Mutating a nanobody against the glycine cleavage system H protein

The target was the bacterial glycine cleavage system H protein: MNIPQDLKYTQDHEWVRIEGDEATVGITDFAQGELGDIVYIEVETVGESLDKEAVFGTVEAVKTVSDLFLPLSGEIKVFNEELEDSPELVNDDPYDQGWIIKMKISDLSQIEALLTHEGYQAVIS

The starting binder was this nanobody, numbered sequentially along its chain: QLQLVESGGGLVQAGGSMRLSCAASRNILAFSMGWHRQAPGKQRELVAKITSRGTDYADSVKGRFTISRDNTKNTVYLQMNSLKVEDTAVYYCAAGLGGFSPHYWGQGTQVTVSS

Predicted structure:
Amino acid sequence: MNIPQDLKYTQDHEWVRIEGDEATVGITDFAQGELGDIVYIEVETVGESLDKEAVFGTVEAVKTVSDLFLPLSGEIKVFNEELEDSPELVNDDPYDQGWIIKMKISDLSQIEALLTHEGYQAVIS
Amino acid sequence: QLQLVESGGGLVQAGGSMRLSCAASRNILAFSMGWHRQAPGKQRELVAKITSRGTDYADSVKGRFTISRDNTKNTVYLQMNSLKVEDTAVYYCAAGLGGFSPHYWGQGTQVTVSS
């Protein structure tokens, strides 16, 4: 199970790469494995400012649909449009090509509450 | 793959109490967990769920049923108090990610409430 040490994580299996007041968000290798083959990703919230833990989109796999929860309060800036034609990038490369959104963080103090890789390892062990 | 095995069902008098257990084959902290039930001739319905955000209950069981979990034992519980004949059903343990729709299910355990 790949859990990059330089990322932050949520209890809902989102990963977060933080660069200043900007973040890239996707779902973890654990989550894509549990969901199985991903066939569709919907994000209709680009341009919206949402609170931490608000639903910002959905992931549809063959067997189920799962909500995507915003890890930090902020504005959703970009959806990864490669996922429209190639949603399997989330399965194949969850931490790189499989990123889902980029966002601007409105409350940097919330970063401290995100899980480290050790904290996330404990969740999925 | 996550395997779920329910236990604790059986016959109970109306007004009585019963505790169902659900043993999981792996660490359950990663999952939203819940109980559903299906009475004869009815659709399966959510009874209770426990997620990272807390607990939620069907209106018909609020105040009478309590979902809880013991992560050290990989076990989820449903405490059922003040049971009614209408609570008679097969009860299923369920698990999923994010709490939207579960996709792992147990085999079910029968609960029969007699008057």

All structures and mutational effects were inferred from computed predictions rather than measured.

The first variant combined p.Ala30Ser in CDR1 with p.Ser101Ile in CDR3. Ala30 sat against target Phe30, Val123 and Ile124, its backbone hydrogen-bonded to His13, while the Ser101 backbone bonded to target Thr64. What followed was a large impairment in predicted binding. No reliable pose emerged, so contacts could not explain the loss.

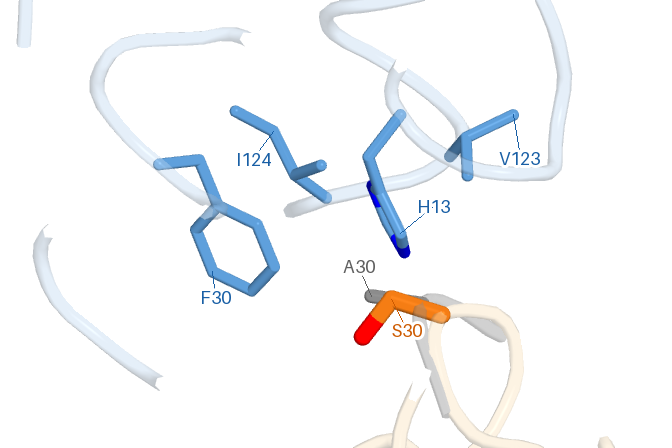
The p.Ala30Ser site with target His13, Phe30, Val123 and Ile124; close-ups show the old side chain gray, the new one orange and target residues blue. Only one of the repeated predictions is pictured each time, with dashes for its possible hydrogen bonds; the discussion ignores those that don't recur across predictions.

Next came p.Leu29Glu and p.Phe31Tyr in CDR1, where Leu29 touched target Val123 and Phe31 lay against target Phe30 and Glu34. This variant was predicted to bind about as well, leaving the starting design the incumbent. Glu29 still reached Val123, and Tyr31 lost Phe30 but hydrogen-bonded to Glu34, perhaps an even trade.

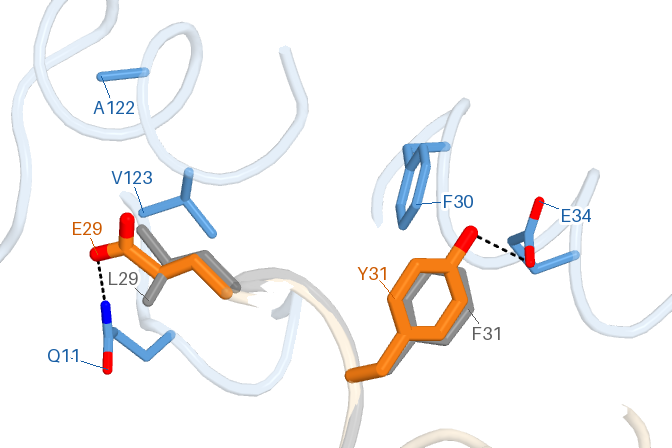
Mutations p.Leu29Glu and p.Phe31Tyr with target Gln11, Phe30, Glu34, Ala122 and Val123.

In CDR2, p.Ser52His replaced a serine that hydrogen-bonded to target Asp12. Relative to the incumbent, it made a better predicted binder and was carried forward. His52 kept the bond and rested against target Gln11 and Asp12, while binder Arg53 gained a salt bridge to target Glu53. The ring probably added contact surface without sacrificing polar bonding.

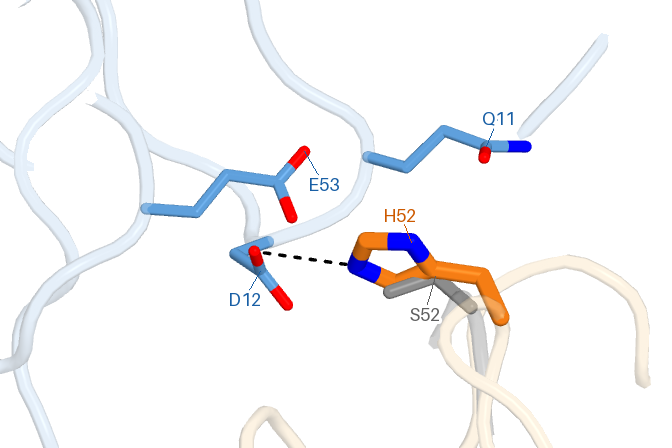
Mutation p.Ser52His beside target Gln11, Asp12 and Glu53.

Then p.Ser101Ile was tried alone, at a serine now bonded to target Thr64 and the Val65 backbone. The modelled grip was about as tight as that of the incumbent, which stayed. Ile101 kept the backbone bond to Thr64 and leaned on Val65, and binder Asn27 gained bonds to the target backbone at Ala122 and Val123. These gains may have offset the lost Val65 bond.

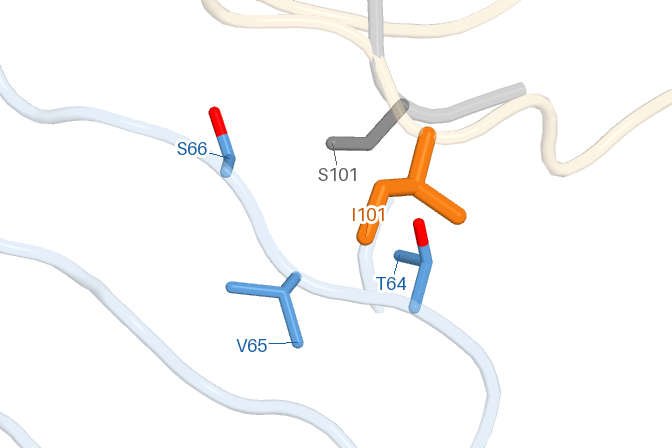
Mutation p.Ser101Ile beside target Thr64, Val65 and Ser66.

CDR3 was next changed by p.Phe100Gln and p.His103Phe. Phe100 had no lasting partner, while His103 touched target Thr64 and bonded to the Glu34 backbone. Predicted binding was enhanced, and both mutations entered the incumbent. Gln100 lay against target Val65 with a backbone-to-backbone bond, as binder Ser101 lost its own bond there. Phe103 contacted target Glu34, Lys63 and Thr64, whose aliphatic portions could suit an aromatic ring. Either mutation might have supplied the gain.

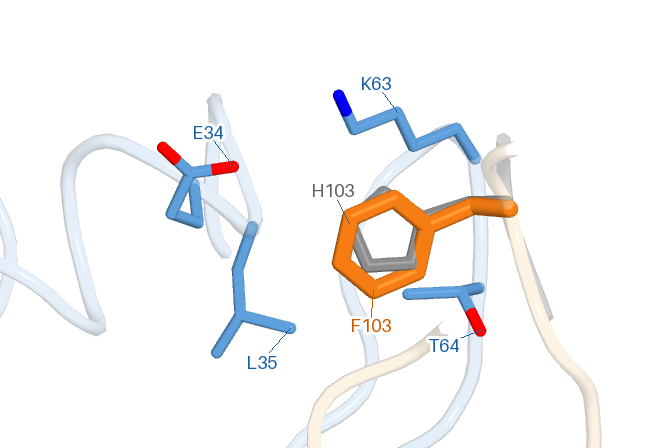
The p.His103Phe site with target Glu34, Leu35, Lys63 and Thr64.

Mutation p.His52Glu replaced the ring that touched target Gln11 and bonded to Asp12. The variant was expected to bind far worse and was dropped. Glu52 retained only Gln11, binder Arg53 left target Glu53, and binder Gln100 lost its backbone bond to target Val65. Repulsion between the new carboxylate and Asp12 was a likely cause.

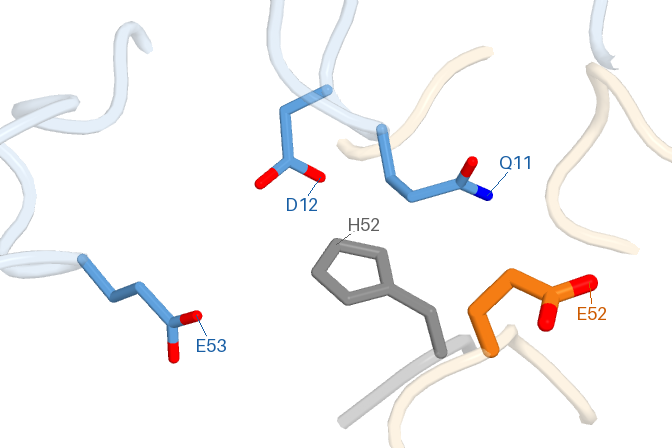
Mutation p.His52Glu with target Gln11, Asp12 and Glu53.

Another variant paired p.His52Leu, at that same Gln11 and Asp12 contact, with p.Gly99Asn, at a CDR3 glycine that only grazed target Asp67. This made a far poorer predicted binder than the incumbent. Leu52 touched only Gln11, Asn99 found no stable partner, and the same Arg53 and Gln100 contacts disappeared. Leucine's side chain cannot hydrogen-bond to Asp12, which may have mattered, though losing a flexible glycine could also have contributed.

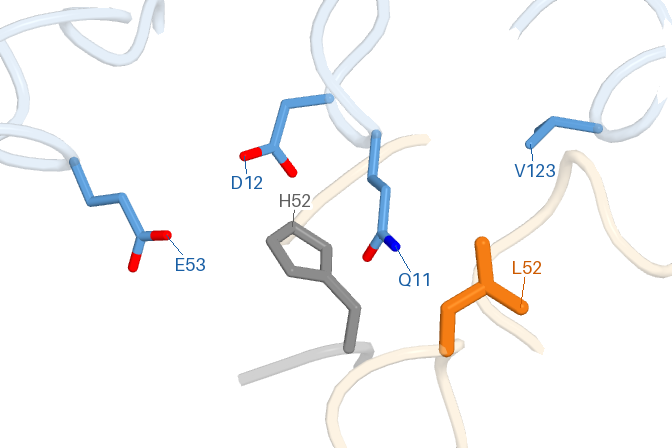
The p.His52Leu site with target Gln11, Asp12, Glu53 and Val123.

Mutations p.Ala30Asn and p.Ser101Leu altered the alanine nestled against target Phe30, Val123 and Ile124 and the serine bonded to target Thr64. Afterwards the binder was predicted to hold on far more loosely, and neither was kept. The complex could not be placed with confidence, so crowding by a polar amide at that hydrophobic patch was only a guess.

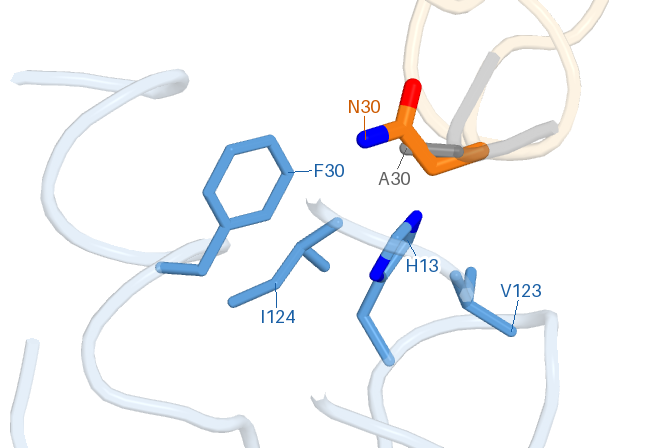
The p.Ala30Asn site with target His13, Phe30, Val123 and Ile124.

Within CDR1, p.Arg26His replaced an arginine salt-bridged to target Glu34, and p.Ala30Gln replaced the alanine on the hydrophobic patch. A large impairment in computed binding followed, and the incumbent stood. His26 made no persistent contact, whereas Gln30 kept alanine's partners. Binder Phe31, Leu97 and Gln100 lost packing against target Glu34, His13 and Val65, respectively. The missing salt bridge, displacement by the longer glutamine, or both could have been responsible.

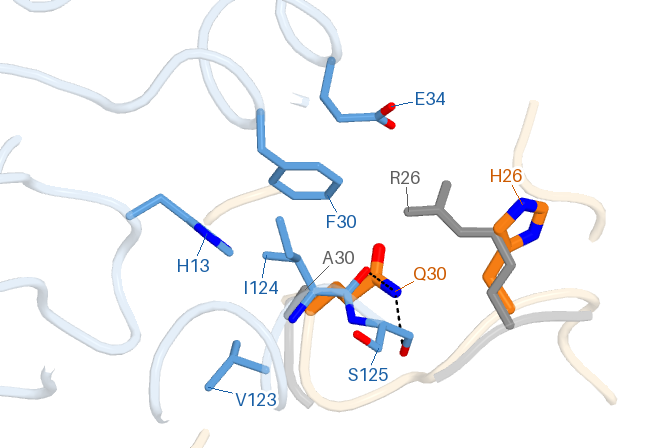
Mutations p.Arg26His and p.Ala30Gln with target His13, Phe30, Glu34, Val123, Ile124 and Ser125.

Mutation p.Gly98Leu added a side chain to a CDR3 residue whose backbone bonded to target Ser66. With it in place, the binder was expected to bind worse, so glycine stayed. Leu98 touched target Asp12 and His13 and formed a backbone bond with Asp67. These contacts did not explain the decline, though the loop may have needed glycine's conformational freedom.

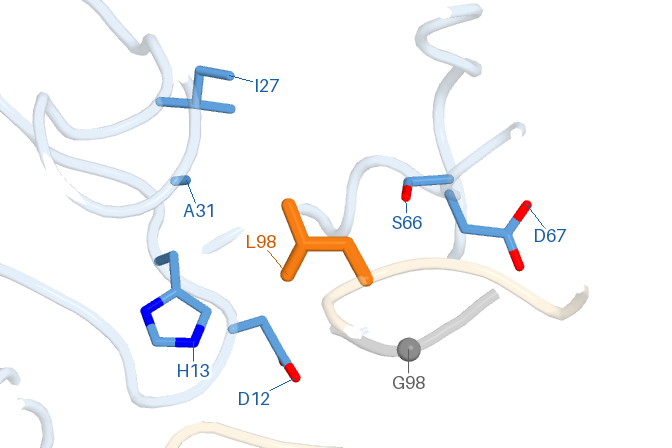
Mutation p.Gly98Leu among target Asp12, His13, Ile27, Ala31, Ser66 and Asp67.

Together, p.His52Ser and p.Phe103His restored two starting residues. His52 had engaged target Gln11 and Asp12, and Phe103 target Glu34, Lys63 and Thr64. Relative to the incumbent, this was a poorer predicted binder and was set aside. Ser52 touched only Gln11, while His103 regained its Glu34 backbone bond and still met Lys63 and Thr64. Binder Ser101 also bonded to target Val65 again. The decline fitted the earlier benefit of His52, but left the share of position 103 unresolved.

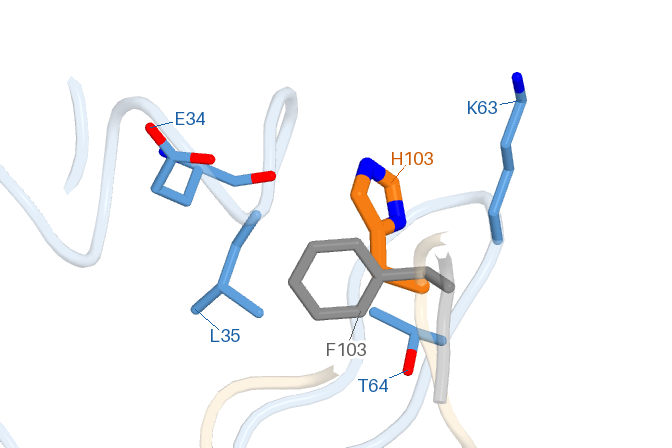
The p.Phe103His site with target Glu34, Leu35, Lys63 and Thr64.

The next pair was p.Ala30Leu, facing target Phe30, Val123 and Ile124, and p.Phe103Asn, facing target Glu34, Lys63 and Thr64. The modelled hold was far looser than the incumbent's, and both were discarded. No trustworthy pose was available to show why, although added bulk at binder position 30 and lost aromatic surface at 103 were both plausible causes.

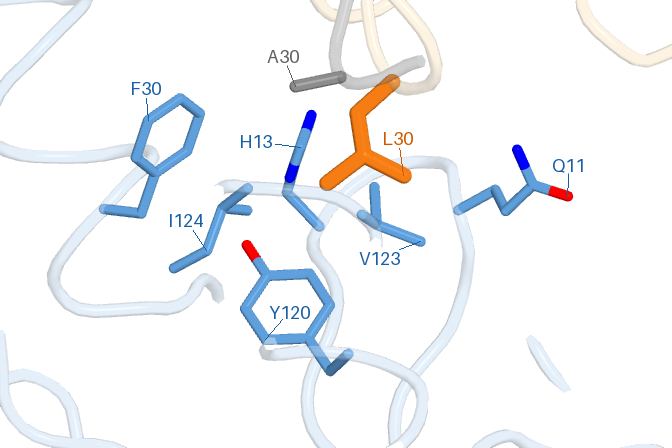
The p.Ala30Leu site, laid onto the earlier design's pose, with target Gln11, His13, Phe30, Tyr120, Val123 and Ile124.

Mutation p.Arg53Ala shortened a CDR2 arginine that formed a salt bridge with target Asp12 and touched Glu53 and Phe69. Predicted binding was impaired, so arginine remained. Ala53 had no consistent contact, suggesting that this acidic patch rewarded both reach and positive charge.

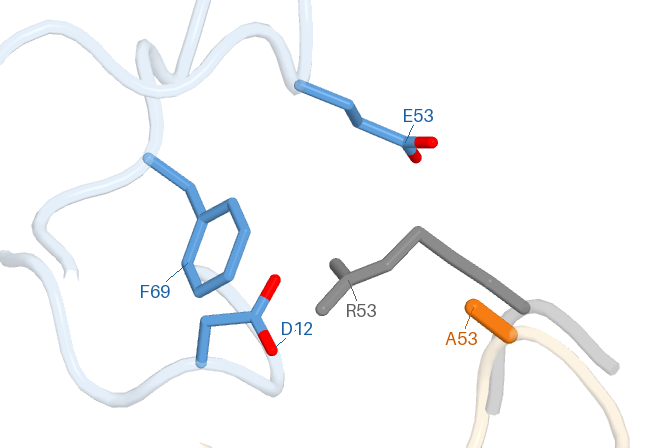
Mutation p.Arg53Ala with target Asp12, Glu53 and Phe69.

Mutation p.Leu29Lys put a positive charge where leucine touched target Val123. The variant was expected to bind much the same and was not adopted. Lys29 still met Val123, and binder Phe103 picked up target Leu35. As with glutamate earlier, the side chain's aliphatic stem probably sufficed.

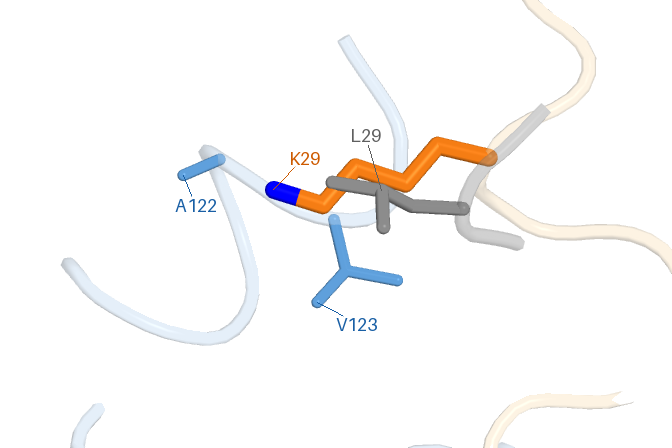
Mutation p.Leu29Lys beside target Ala122 and Val123.

Mutations p.Phe31Ile and p.Phe103Tyr changed two rings that touched target Glu34, the latter also meeting Lys63 and Thr64. They made a far poorer predicted binder, and the incumbent was retained. Ile31 lost steady contact, Tyr103 kept only Lys63, and binder Ala30 came away from target Phe30 and Ile124. New backbone bonds from binder Leu29 to target Gln11 and binder Gly99 to target Asp67 suggested a shifted fit, which could not be pinned on either mutation.

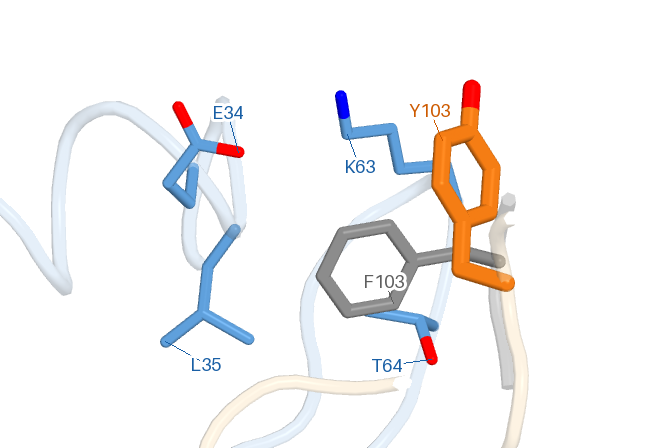
The p.Phe103Tyr site with target Glu34, Leu35, Lys63 and Thr64.

Mutation p.Ser32Asp, at a CDR1 serine with no regular target partner, was combined with p.Ser101Ile, at the serine bonded to target Thr64. The binder was predicted to hold on more tightly and became the incumbent. Asp32 also lacked a partner, while Ile101 kept the backbone bond and rested on target Val65. Binder Leu97 and Gly98 gained backbone bonds to target Ser66 and Asp67, respectively, and binder Gln100 reached Asp67 while losing its Val65 backbone bond. CDR3 may have seated better, but p.Ser101Ile had been neutral in an earlier background and p.Ser32Asp was never tried alone, so neither could take the credit.

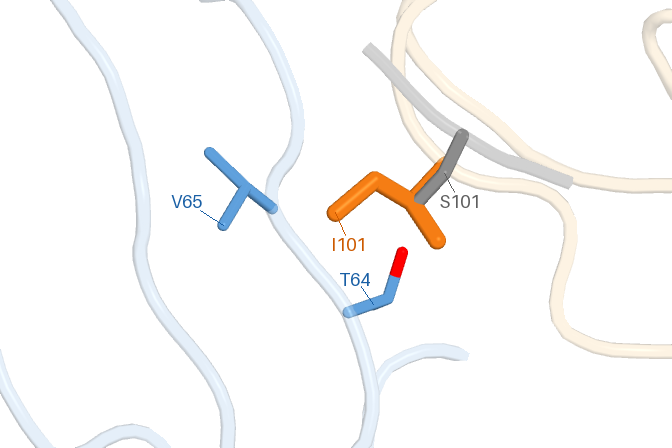
The p.Ser101Ile site with target Thr64 and Val65.

That variant was the best overall, with a confidently modelled interface and far better predicted binding than the start. It carried p.Ser32Asp, p.Ser52His, p.Phe100Gln, p.Ser101Ile and p.His103Phe: QLQLVESGGGLVQAGGSMRLSCAASRNILAFDMGWHRQAPGKQRELVAKITHRGTDYADSVKGRFTISRDNTKNTVYLQMNSLKVEDTAVYYCAAGLGGQIPFYWGQGTQVTVSS

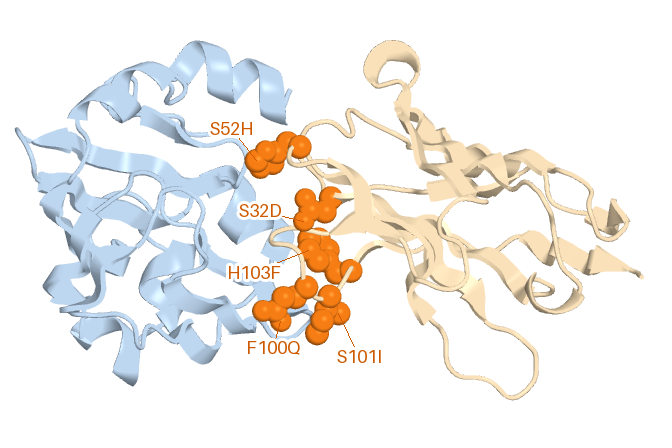
The whole final complex, target pale blue and binder pale orange, with side chains that differ from the start as orange spheres.

Taken together, the predictions favored a small alanine at binder position 30 against target Phe30, Val123 and Ile124. Every replacement fared far worse, though each came with a second mutation. Around target Asp12, they favored a hydrogen-bonding ring at binder position 52 and a long, positive side chain at 53. Target Glu34 was held by a salt bridge from binder Arg26 and a hydrogen bond from Tyr104, with the binder's hydrophobic Phe31, Leu97 and Phe103 alongside. Along target Thr64 to Asp67, the preferred CDR3 offered backbone bonds, with glycine at 98, polar glutamine at 100 and isoleucine at 101, the last accompanied by binder Asp32. Binder position 29 tolerated either charge. The predictions argued most directly against an acid at 52, truncation at 53 and bulk at 98, and more tentatively against replacing Arg26 or changing Phe31 and Phe103 together.